Side-chain replacements in an antibody Fv against a copper chaperone

The target was a copper chaperone from Jonquetella: MGKRVYDVPDMHCEHCKKKIAAALKAAGAGFFGCKVSLEERTVTVSKDEIDVPKVLADTGYTATLRQA

The starting Fv, numbered sequentially along each chain, was: VH: QVQLKQSGAELMKPGASVKISCKATGYTFTDYYTEWVKQRPGHGLEWIGEIYPGSGYINYNEKFKGKATLTADTSSNTAYMQLSSLTSEDSAVYYCAREGDSDSDYYFSGGMRFWGQGTSVTVSS VL: DIQLTQSPASLSASVGETVTITCRASGNVNDWLAWYQQKQGKSPQLLVYNANNLADGVPSRFSGSGSGTQYSLKINSLQPEDFGNYYCQHYFSRPATFGGGTKLELK

Co-folded model of the target and the binder:
């Protein structure tokens, strides 16, 4: 399974980025293939077990899987 | 200024257990994964597993489940790895390492940026 | 598990030469690949992360490239301090695995 990219339009600032990153790390997305980009307003993960929309929703952000 | 200081070399008998410590300084211990690696001559480098002290999340290489137990003490900023039921196959240098990140984007997956000095474990025959 | 195959296993070169070490993955690692240098009796040191990003303090003569399943570390104008062992590592999926290593020796 390849990487998955989510659009996170509500990620507007460094504080938003840090909250999102912390939530993803706590869910197991740390060392293994994860990128949180404020410039692109995206979250990229490699780990299939991580429910990015749910993790981000629990932290107050909307994540939408980018279509191929 | 990021430093990982590991406990000293261990000479152990078969069947015993050993606990290796990894003291973190120069960064917020609860914000980063701590990785563990085994190195034997002729067997290369093997990833053992990782722990995220901020939440207690632990992730093991299946090969090391039952052999290695990872813990962290956030009051002392120290990660630990216990190896149980030691055999000669466990004789190795063991490293702890901290994950890296990037300045402009939050790349949690910046490899293993900072390494401890290694702890040699020798299991007698 | 994704396996990494490094080549060559050993390499002799002279100061000033340019060398390339390759790392082939048994499955796509999507640029989540790092390169490390390890000198005798020392801990590994990160050179390159995420395929092509140079770690802080690493000389610009080091560079990483590749994508998918094929990755390379290039060292331009070798210096005496560059001799030692080099390892690739992926962190795309569990378990993270390392290549078998490349020993770079002074000719």
């Amino acid at each position: 399974m390849g990487k998955r990219v989510y659009d996170v339009p509500d990620m507007h600032c460094e504080h938003c980025k840090k909250k999102i990153a912390a939530a993803l790390k706590a869910a197991g997305a740390g060392f293994f293939g994860c990128k949180v980009s404020l410039e692109e307003r995206t979250v990229t993960v490699s780990k299939d077990e991580i429910d990015v929309p749910k993790v981000l929703a629990d932290t107050g952000y909307t994540a939408t899987l980018r279509q191929a | 200024q990021v430093q990982l200081k590991q406990s000293g070399a261990e000479l152990m008998k078969p069947g015993a257990s050993v606990k290796i410590s990894c003291k973190a300084t120069g960064y917020t211990f609860t914000d980063y994964y701590t990785e563990w690696v085994k190195q034997r001559p002729g067997h290369g480098l093997e990833w053992i597993g990782e722990i995220y002290p901020g939440s207690g999340y632990i992730n093991y290489n299946e090969k090391f489940k039952g052999k290695a137990t990872l813990t962290a003490d956030t009051s002392s900023n120290t990660a630990y790895m216990q190896l149980s039921s030691l055999t000669s196959e466990d004789s190795a240098v063991y490293y702890c390492a901290r994950e890296g990140d990037s300045d402009s984007d939050y790349y949690f997956s910046g490899g293993m940026r900072f390494w401890g000095q290694g702890t040699s474990v020798t299991v007698s025959s | 598990d994704i396996q990494l195959t490094q080549s060559p296993a050993s390499l002799s070169a002279s100061v000033g030469e340019t060398v390339t070490i390759t790392c082939r993955a048994s499955g796509n690692v999507n640029d989540w690949l790092a390169w490390y240098q390890q000198k005798q009796g020392k801990s590994p040191q990160l050179l390159v992360y995420n395929a092509n990003n140079l770690a802080d303090g690493v000389p610009s003569r080091f560079s990483g490239s590749g994508s998918g399943t094929q990755y390379s570390l290039k060292i331009n104008s070798l210096q005496p301090e560059d001799f030692g062992n080099y390892y690739c590592q992926h962190y795309f999926s569990r378990p993270a695995t390392f290549g078998g290593g490349t020993k770079l020796e002074l000719k």

All structures and binding outcomes described here were predicted by computation, not measured.

Trial 1 combined S104G/F108M in heavy-chain CDR-H3. Ser104 had no stable contact, whereas Phe108 lay against target Ala21, Leu24, Lys25, Ala29, Gly30, Cys34 and Val36 and paired its backbone with that of Cys34. Were the binder to take on both replacements, predicted binding would be about the same, so the starting design remained the template, the best design so far. Gly104 grazed target Lys17, and Met108 kept the backbone pairing but gave up Ala29, Gly30 and Val36. This largely nonpolar patch apparently did not require an aromatic ring.

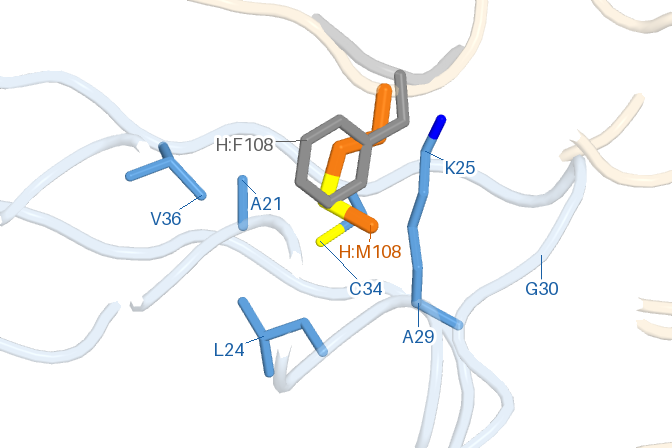
Heavy-chain F108M near target Ala21, Leu24, Lys25 and Cys34, with the old side chain gray, the new one orange and target residues blue. Dashes in these pictures mark polar contacts in a single prediction; a bond that most other predictions lack is treated as absent in the text.

Trial 2 made heavy-chain E50D, shortening a CDR-H2 glutamate that rested against target Phe32. Modelled against the target, the variant showed no real change in affinity and was set aside. Asp50 only brushed Phe31 and Phe32. Heavy-chain Asn59 gained a hydrogen bond to target Lys47 while heavy-chain Phe108 lost its backbone bond to Cys34, so gains and losses may have cancelled.

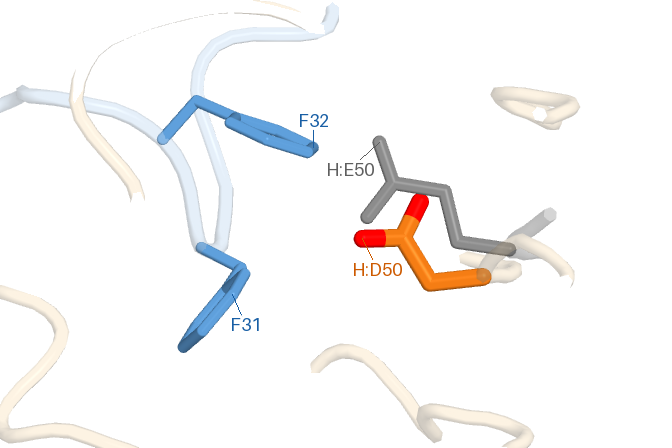
Heavy-chain E50D beside target Phe31 and Phe32.

Trial 3 joined heavy-chain S109K in CDR-H3 with light-chain Q89N in CDR-L3. Both original residues touched target Phe31, and Ser109 also hydrogen-bonded to its backbone. When the pair was introduced, predicted binding held steady, and the template was kept. Lys109 found no lasting partner and Asn89 scarcely reached Phe31. Other binder residues surrounded that ring, which may have made these contacts dispensable.

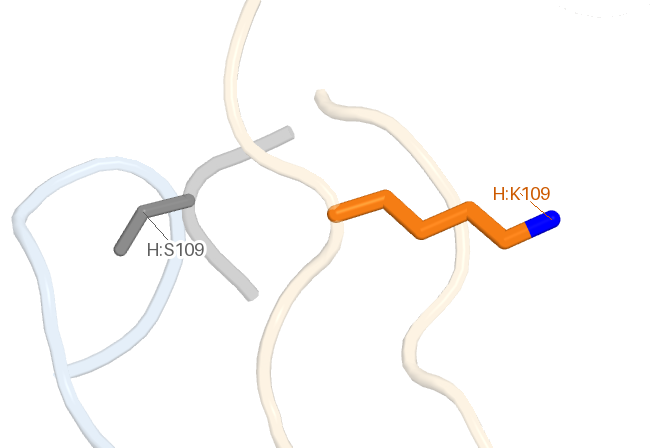
Heavy-chain S109K, with the old binder overlaid on the new pose and no target residue near enough to draw.

Trial 4 paired heavy-chain E99W in CDR-H3 with light-chain F92V in CDR-L3. Glu99 formed a salt bridge with target Lys25 and a hydrogen bond to the Phe31 backbone, while Phe92 lay against target Gly2 and Ser46. Versus the template, the variant was predicted to be the weaker binder and was dropped. Trp99 touched Phe31 but made neither polar bond, and Val92 retained only a backbone hydrogen bond to Ser46. Losing the salt bridge was a plausible cost, although the two replacements were never separated.

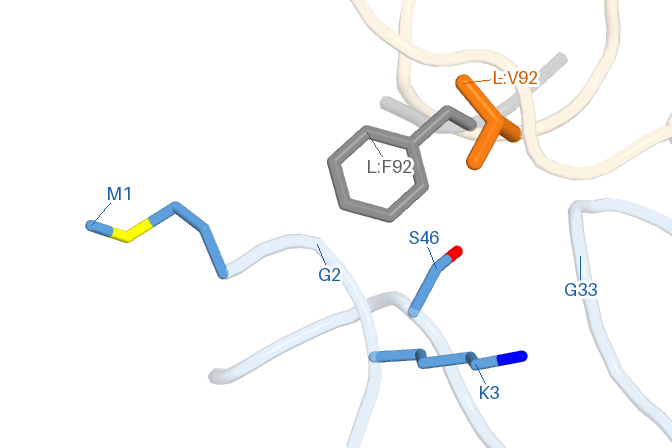
Light-chain F92V with target Gly2, Lys3, Gly33 and Ser46.

Trial 5 tested light-chain S93D, at a CDR-L3 serine that just skimmed target Phe32. Adopting it would leave computed binding essentially unchanged, and it was not carried forward. Asp93 formed a salt bridge with target Lys47, while heavy-chain Tyr107 lost contact with Lys35. Charged groups must shed water to pair, which may have offset the new attraction.

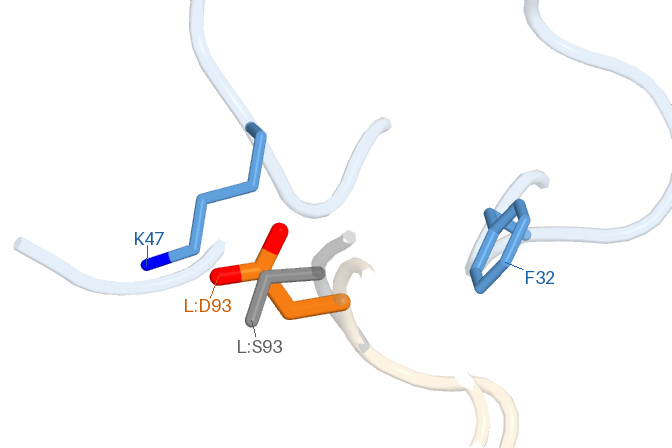
Light-chain S93D beside target Phe32 and Lys47.

Trial 6 made heavy-chain S55Y in CDR-H2, where the small serine sat against Ala26 in a target helix. The modelled result was a loss in affinity, so Ser55 stayed. Tyr55 still touched Ala26, but heavy-chain Tyr52 lost that residue, Tyr33 lost its packing against target Gly28, and Glu99 lost its bond to target Phe31. The added ring probably crowded its neighbours.

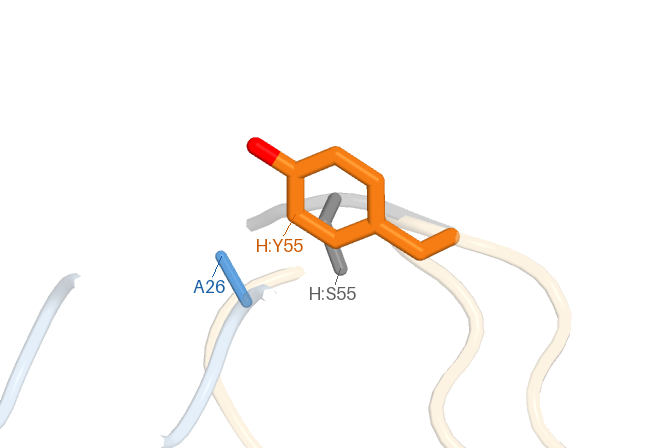
Heavy-chain S55Y beside target Ala26.

Trial 7 tried light-chain W32Y, at a CDR-L1 tryptophan that covered target Gly33 and Cys34. With this replacement in the template, predicted binding stayed level, and Trp32 was retained. Tyr32 kept the Gly33 contact but not the one with Cys34, and heavy-chain Glu99 lost its bond to target Phe31. Glycine leaves the backbone exposed, and either flat ring seemed able to lie over it.

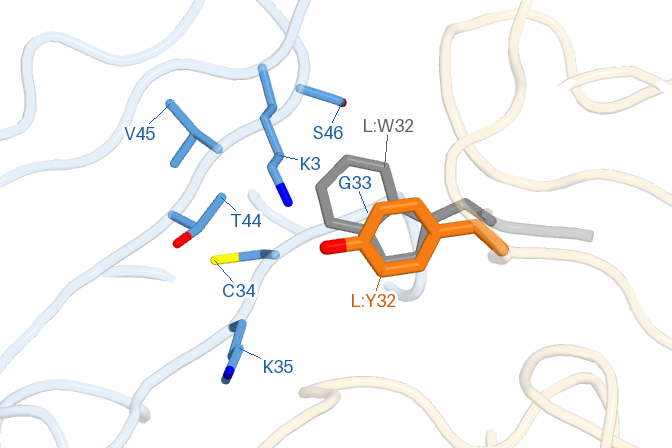
Light-chain W32Y with target Gly33, Cys34 and their neighbours.

Trial 8 made heavy-chain Y33E in CDR-H1. Tyr33 stretched across target Lys25, Gly28 and Gly30 and hydrogen-bonded to the Lys25 backbone. Compared with the template, the variant was expected to bind more weakly and was discarded. Glu33 kept Gly30 and bonded to the Phe31 backbone, but no longer reached Lys25 or Gly28. A narrow, charged side chain was probably a poor substitute for a broad ring on this glycine-rich loop.

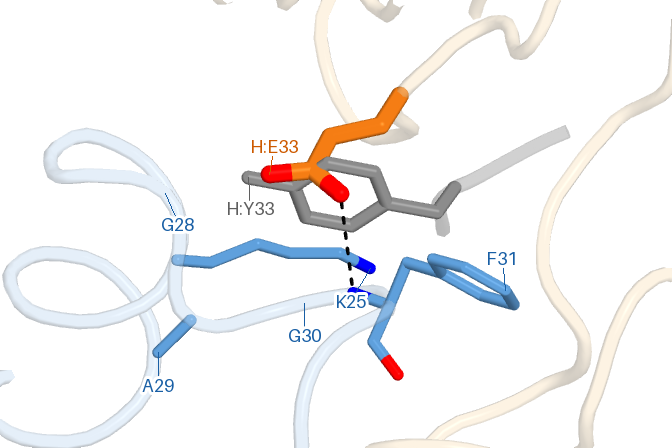
Heavy-chain Y33E with target Lys25, Gly28, Gly30 and Phe31.

Trial 9 combined heavy-chain Y107R/F108I in CDR-H3. Tyr107 leaned on target Lys35, and Phe108 occupied the patch between the target helix and the Cys34 strand. Taking on both replacements improved predicted binding, and this variant became the template. Arg107 still lay along Lys35, and Ile108 kept the backbone pairing and the contacts of Phe108 apart from Ala29. Heavy-chain Glu99 again lost its bond to target Phe31, suggesting that this bond mattered little. Branched isoleucine may have suited the patch, but the contacts did not explain the gain, and this trial alone could credit neither replacement.

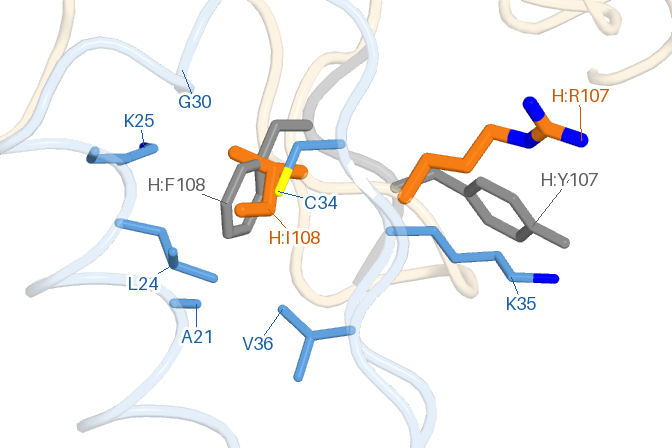
Heavy-chain Y107R/F108I with target Ala21, Leu24, Cys34, Lys35 and Val36.

Trial 10 returned to the tryptophan over target Gly33 and Cys34 with light-chain W32T. Computed against the target, the variant lost affinity relative to the new template and was rejected. Thr32 hardly reached Gly33. Light-chain Ala96 also came away from target Phe32, and heavy-chain Tyr106 lost a hydrogen bond to Glu39. Since tyrosine had been tolerated here, the position appeared to need the reach of a large, flat side chain.

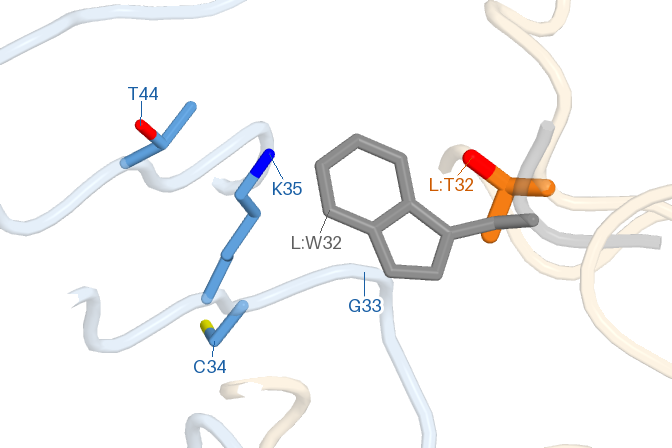
Light-chain W32T with target Gly33, Cys34, Lys35 and Thr44.

Trial 11 made heavy-chain Y52F, removing the hydroxyl from a CDR-H2 ring that rested on target Lys25 and Ala26. When it entered the template, predicted binding hardly moved, so Tyr52 stayed. Phe52 touched the same residues, which suggested that the ring did most of the work.

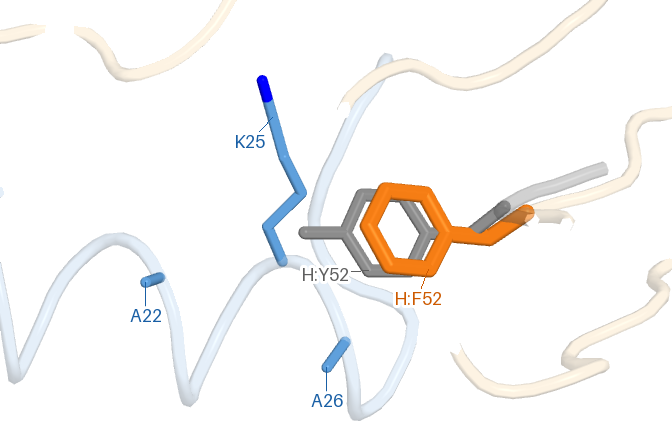
Heavy-chain Y52F with target Ala22, Lys25 and Ala26.

Trial 12 tested heavy-chain Y106N in CDR-H3. Tyr106 contacted target Lys35 and Ser37, paired its backbone with Val36 and hydrogen-bonded to Glu39. Versus the template, the variant was predicted to be the stronger binder, and it took over as the template. Asn106 kept the backbone pairing, sat against Val36 and Ser37, and hydrogen-bonded to Lys17 instead of Glu39. Next door, heavy-chain Asp105 gained a salt bridge with target Lys35. The smaller polar residue may have let the loop settle more favourably along the target strand.

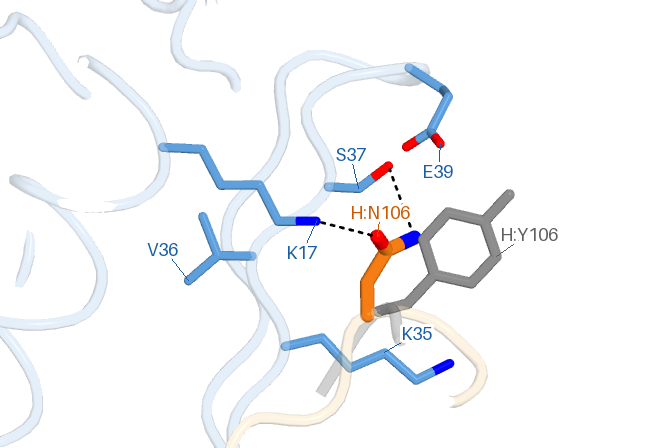
Heavy-chain Y106N with target Lys17, Lys35, Val36, Ser37 and Glu39.

Trial 13 combined heavy-chain D105W/S109Q in CDR-H3. Asp105 held that salt bridge with Lys35, and Ser109 touched target Phe31 and bonded to its backbone. Were the binder to accept both, the predicted result would be a loss of binding, so neither was kept. Trp105 made no persistent contact, and Gln109 touched Phe31 without the hydrogen bond. Ser109 had lost its contacts in trial 3 without evident cost, making the broken salt bridge the likelier cause, though no variant isolated it.

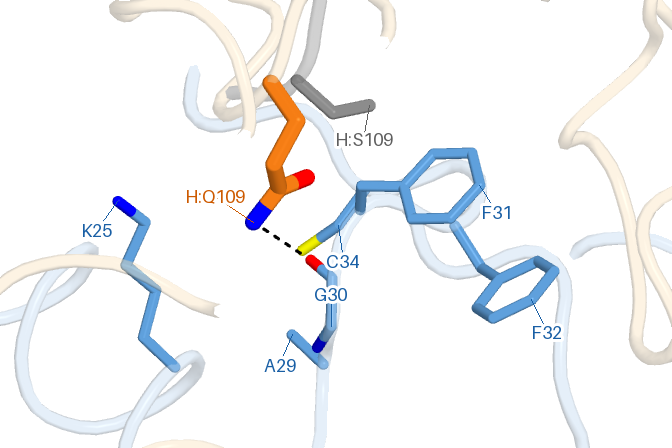
Heavy-chain S109Q with target Gly30, Phe31, Phe32 and their neighbours.

Trial 14 made heavy-chain T34I, at a CDR-H1 threonine with no regular target contact. Modelled affinity came out about the same, and the template stood. Ile34 did not engage the target either, which probably explained the indifference, although heavy-chain Ile108 lost touch with target Val36.

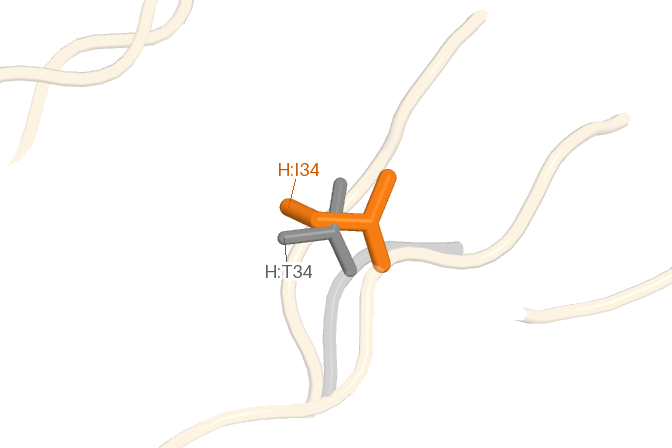
Heavy-chain T34I, with no target residue near enough to draw.

Trial 15 applied heavy-chain R107Y, restoring the original CDR-H3 tyrosine where arginine lay along target Lys35. When it was put into the template, predicted binding declined, so Arg107 stayed. Tyr107 also touched Lys35, while light-chain Phe92 lost contact with target Lys3. This single reversion indicated that arginine contributed in its own right, at least alongside Asn106 and Ile108. The contacts did not reveal why, and a positive charge beside a lysine would ordinarily seem unfavourable.

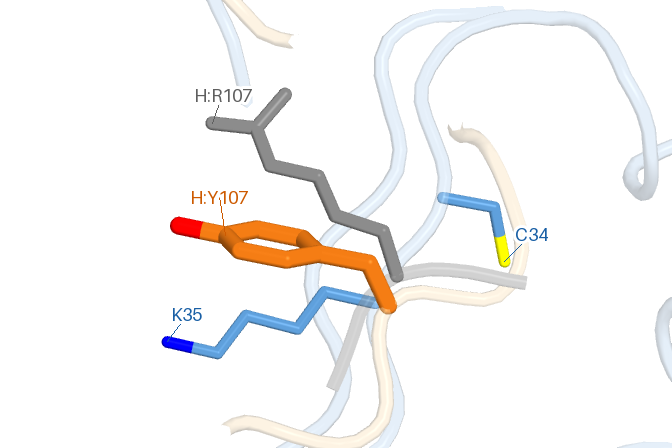
Heavy-chain R107Y beside target Cys34 and Lys35.

Trial 16 reversed a charge in CDR-L3 with light-chain R94E. Arg94 only grazed target Phe32 in the template, and in the starting design it had sat near the similarly charged Lys47. Set against the template, the variant was expected to bind more strongly, and it was adopted. Glu94 nestled against Phe32 and Lys47 and formed a salt bridge with the lysine, while heavy-chain Tyr57 gained a hydrogen bond to target Glu49. Attraction to Lys47 apparently outweighed the closeness of Glu94 to the negative Glu49. Unlike S93D, this replacement also removed a positive charge, which may explain their different outcomes.

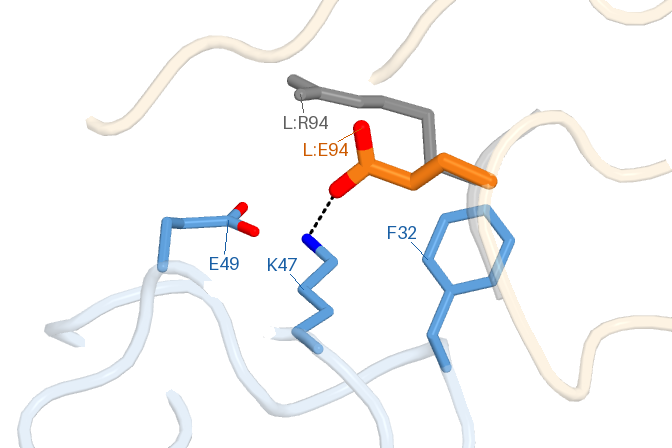
Light-chain R94E with target Phe32, Lys47 and Glu49.

The best design carried heavy-chain Y106N/Y107R/F108I and light-chain R94E. It was predicted to bind far better than the starting Fv, and its interface was modelled with confidence.

Its sequence was: VH: QVQLKQSGAELMKPGASVKISCKATGYTFTDYYTEWVKQRPGHGLEWIGEIYPGSGYINYNEKFKGKATLTADTSSNTAYMQLSSLTSEDSAVYYCAREGDSDSDNRISGGMRFWGQGTSVTVSS VL: DIQLTQSPASLSASVGETVTITCRASGNVNDWLAWYQQKQGKSPQLLVYNANNLADGVPSRFSGSGSGTQYSLKINSLQPEDFGNYYCQHYFSEPATFGGGTKLELK

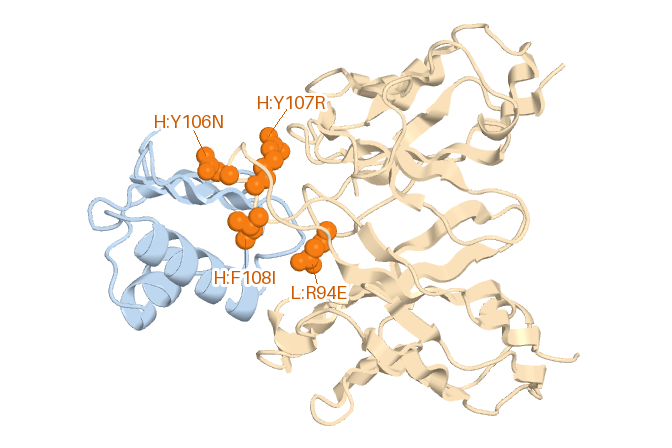
The whole final complex, with the target pale blue, the binder pale orange and side chains that differ from the start as orange spheres.

Overall, the predictions favoured a binder that enclosed target Phe31 and Phe32, using residues such as heavy-chain Trp47 and Met112 and light-chain Tyr91, and that paired its CDR-H3 backbone with target Cys34 and Val36. Along that heavy-chain loop they preferred a small polar asparagine at 106, arginine at 107 and a nonpolar side chain at 108. They also favoured acids facing the target's lysines: light-chain Glu94 for Lys47 and, on less direct evidence, heavy-chain Glu99 for Lys25 and Asp105 for Lys35. Aromatic rings at heavy-chain 33 and light-chain 32 suited the target's exposed glycines. The changes to avoid, by these predictions, were trading those rings for small or charged residues, adding bulk at heavy-chain 55 and, probably, replacing the salt-bridging acids with tryptophan.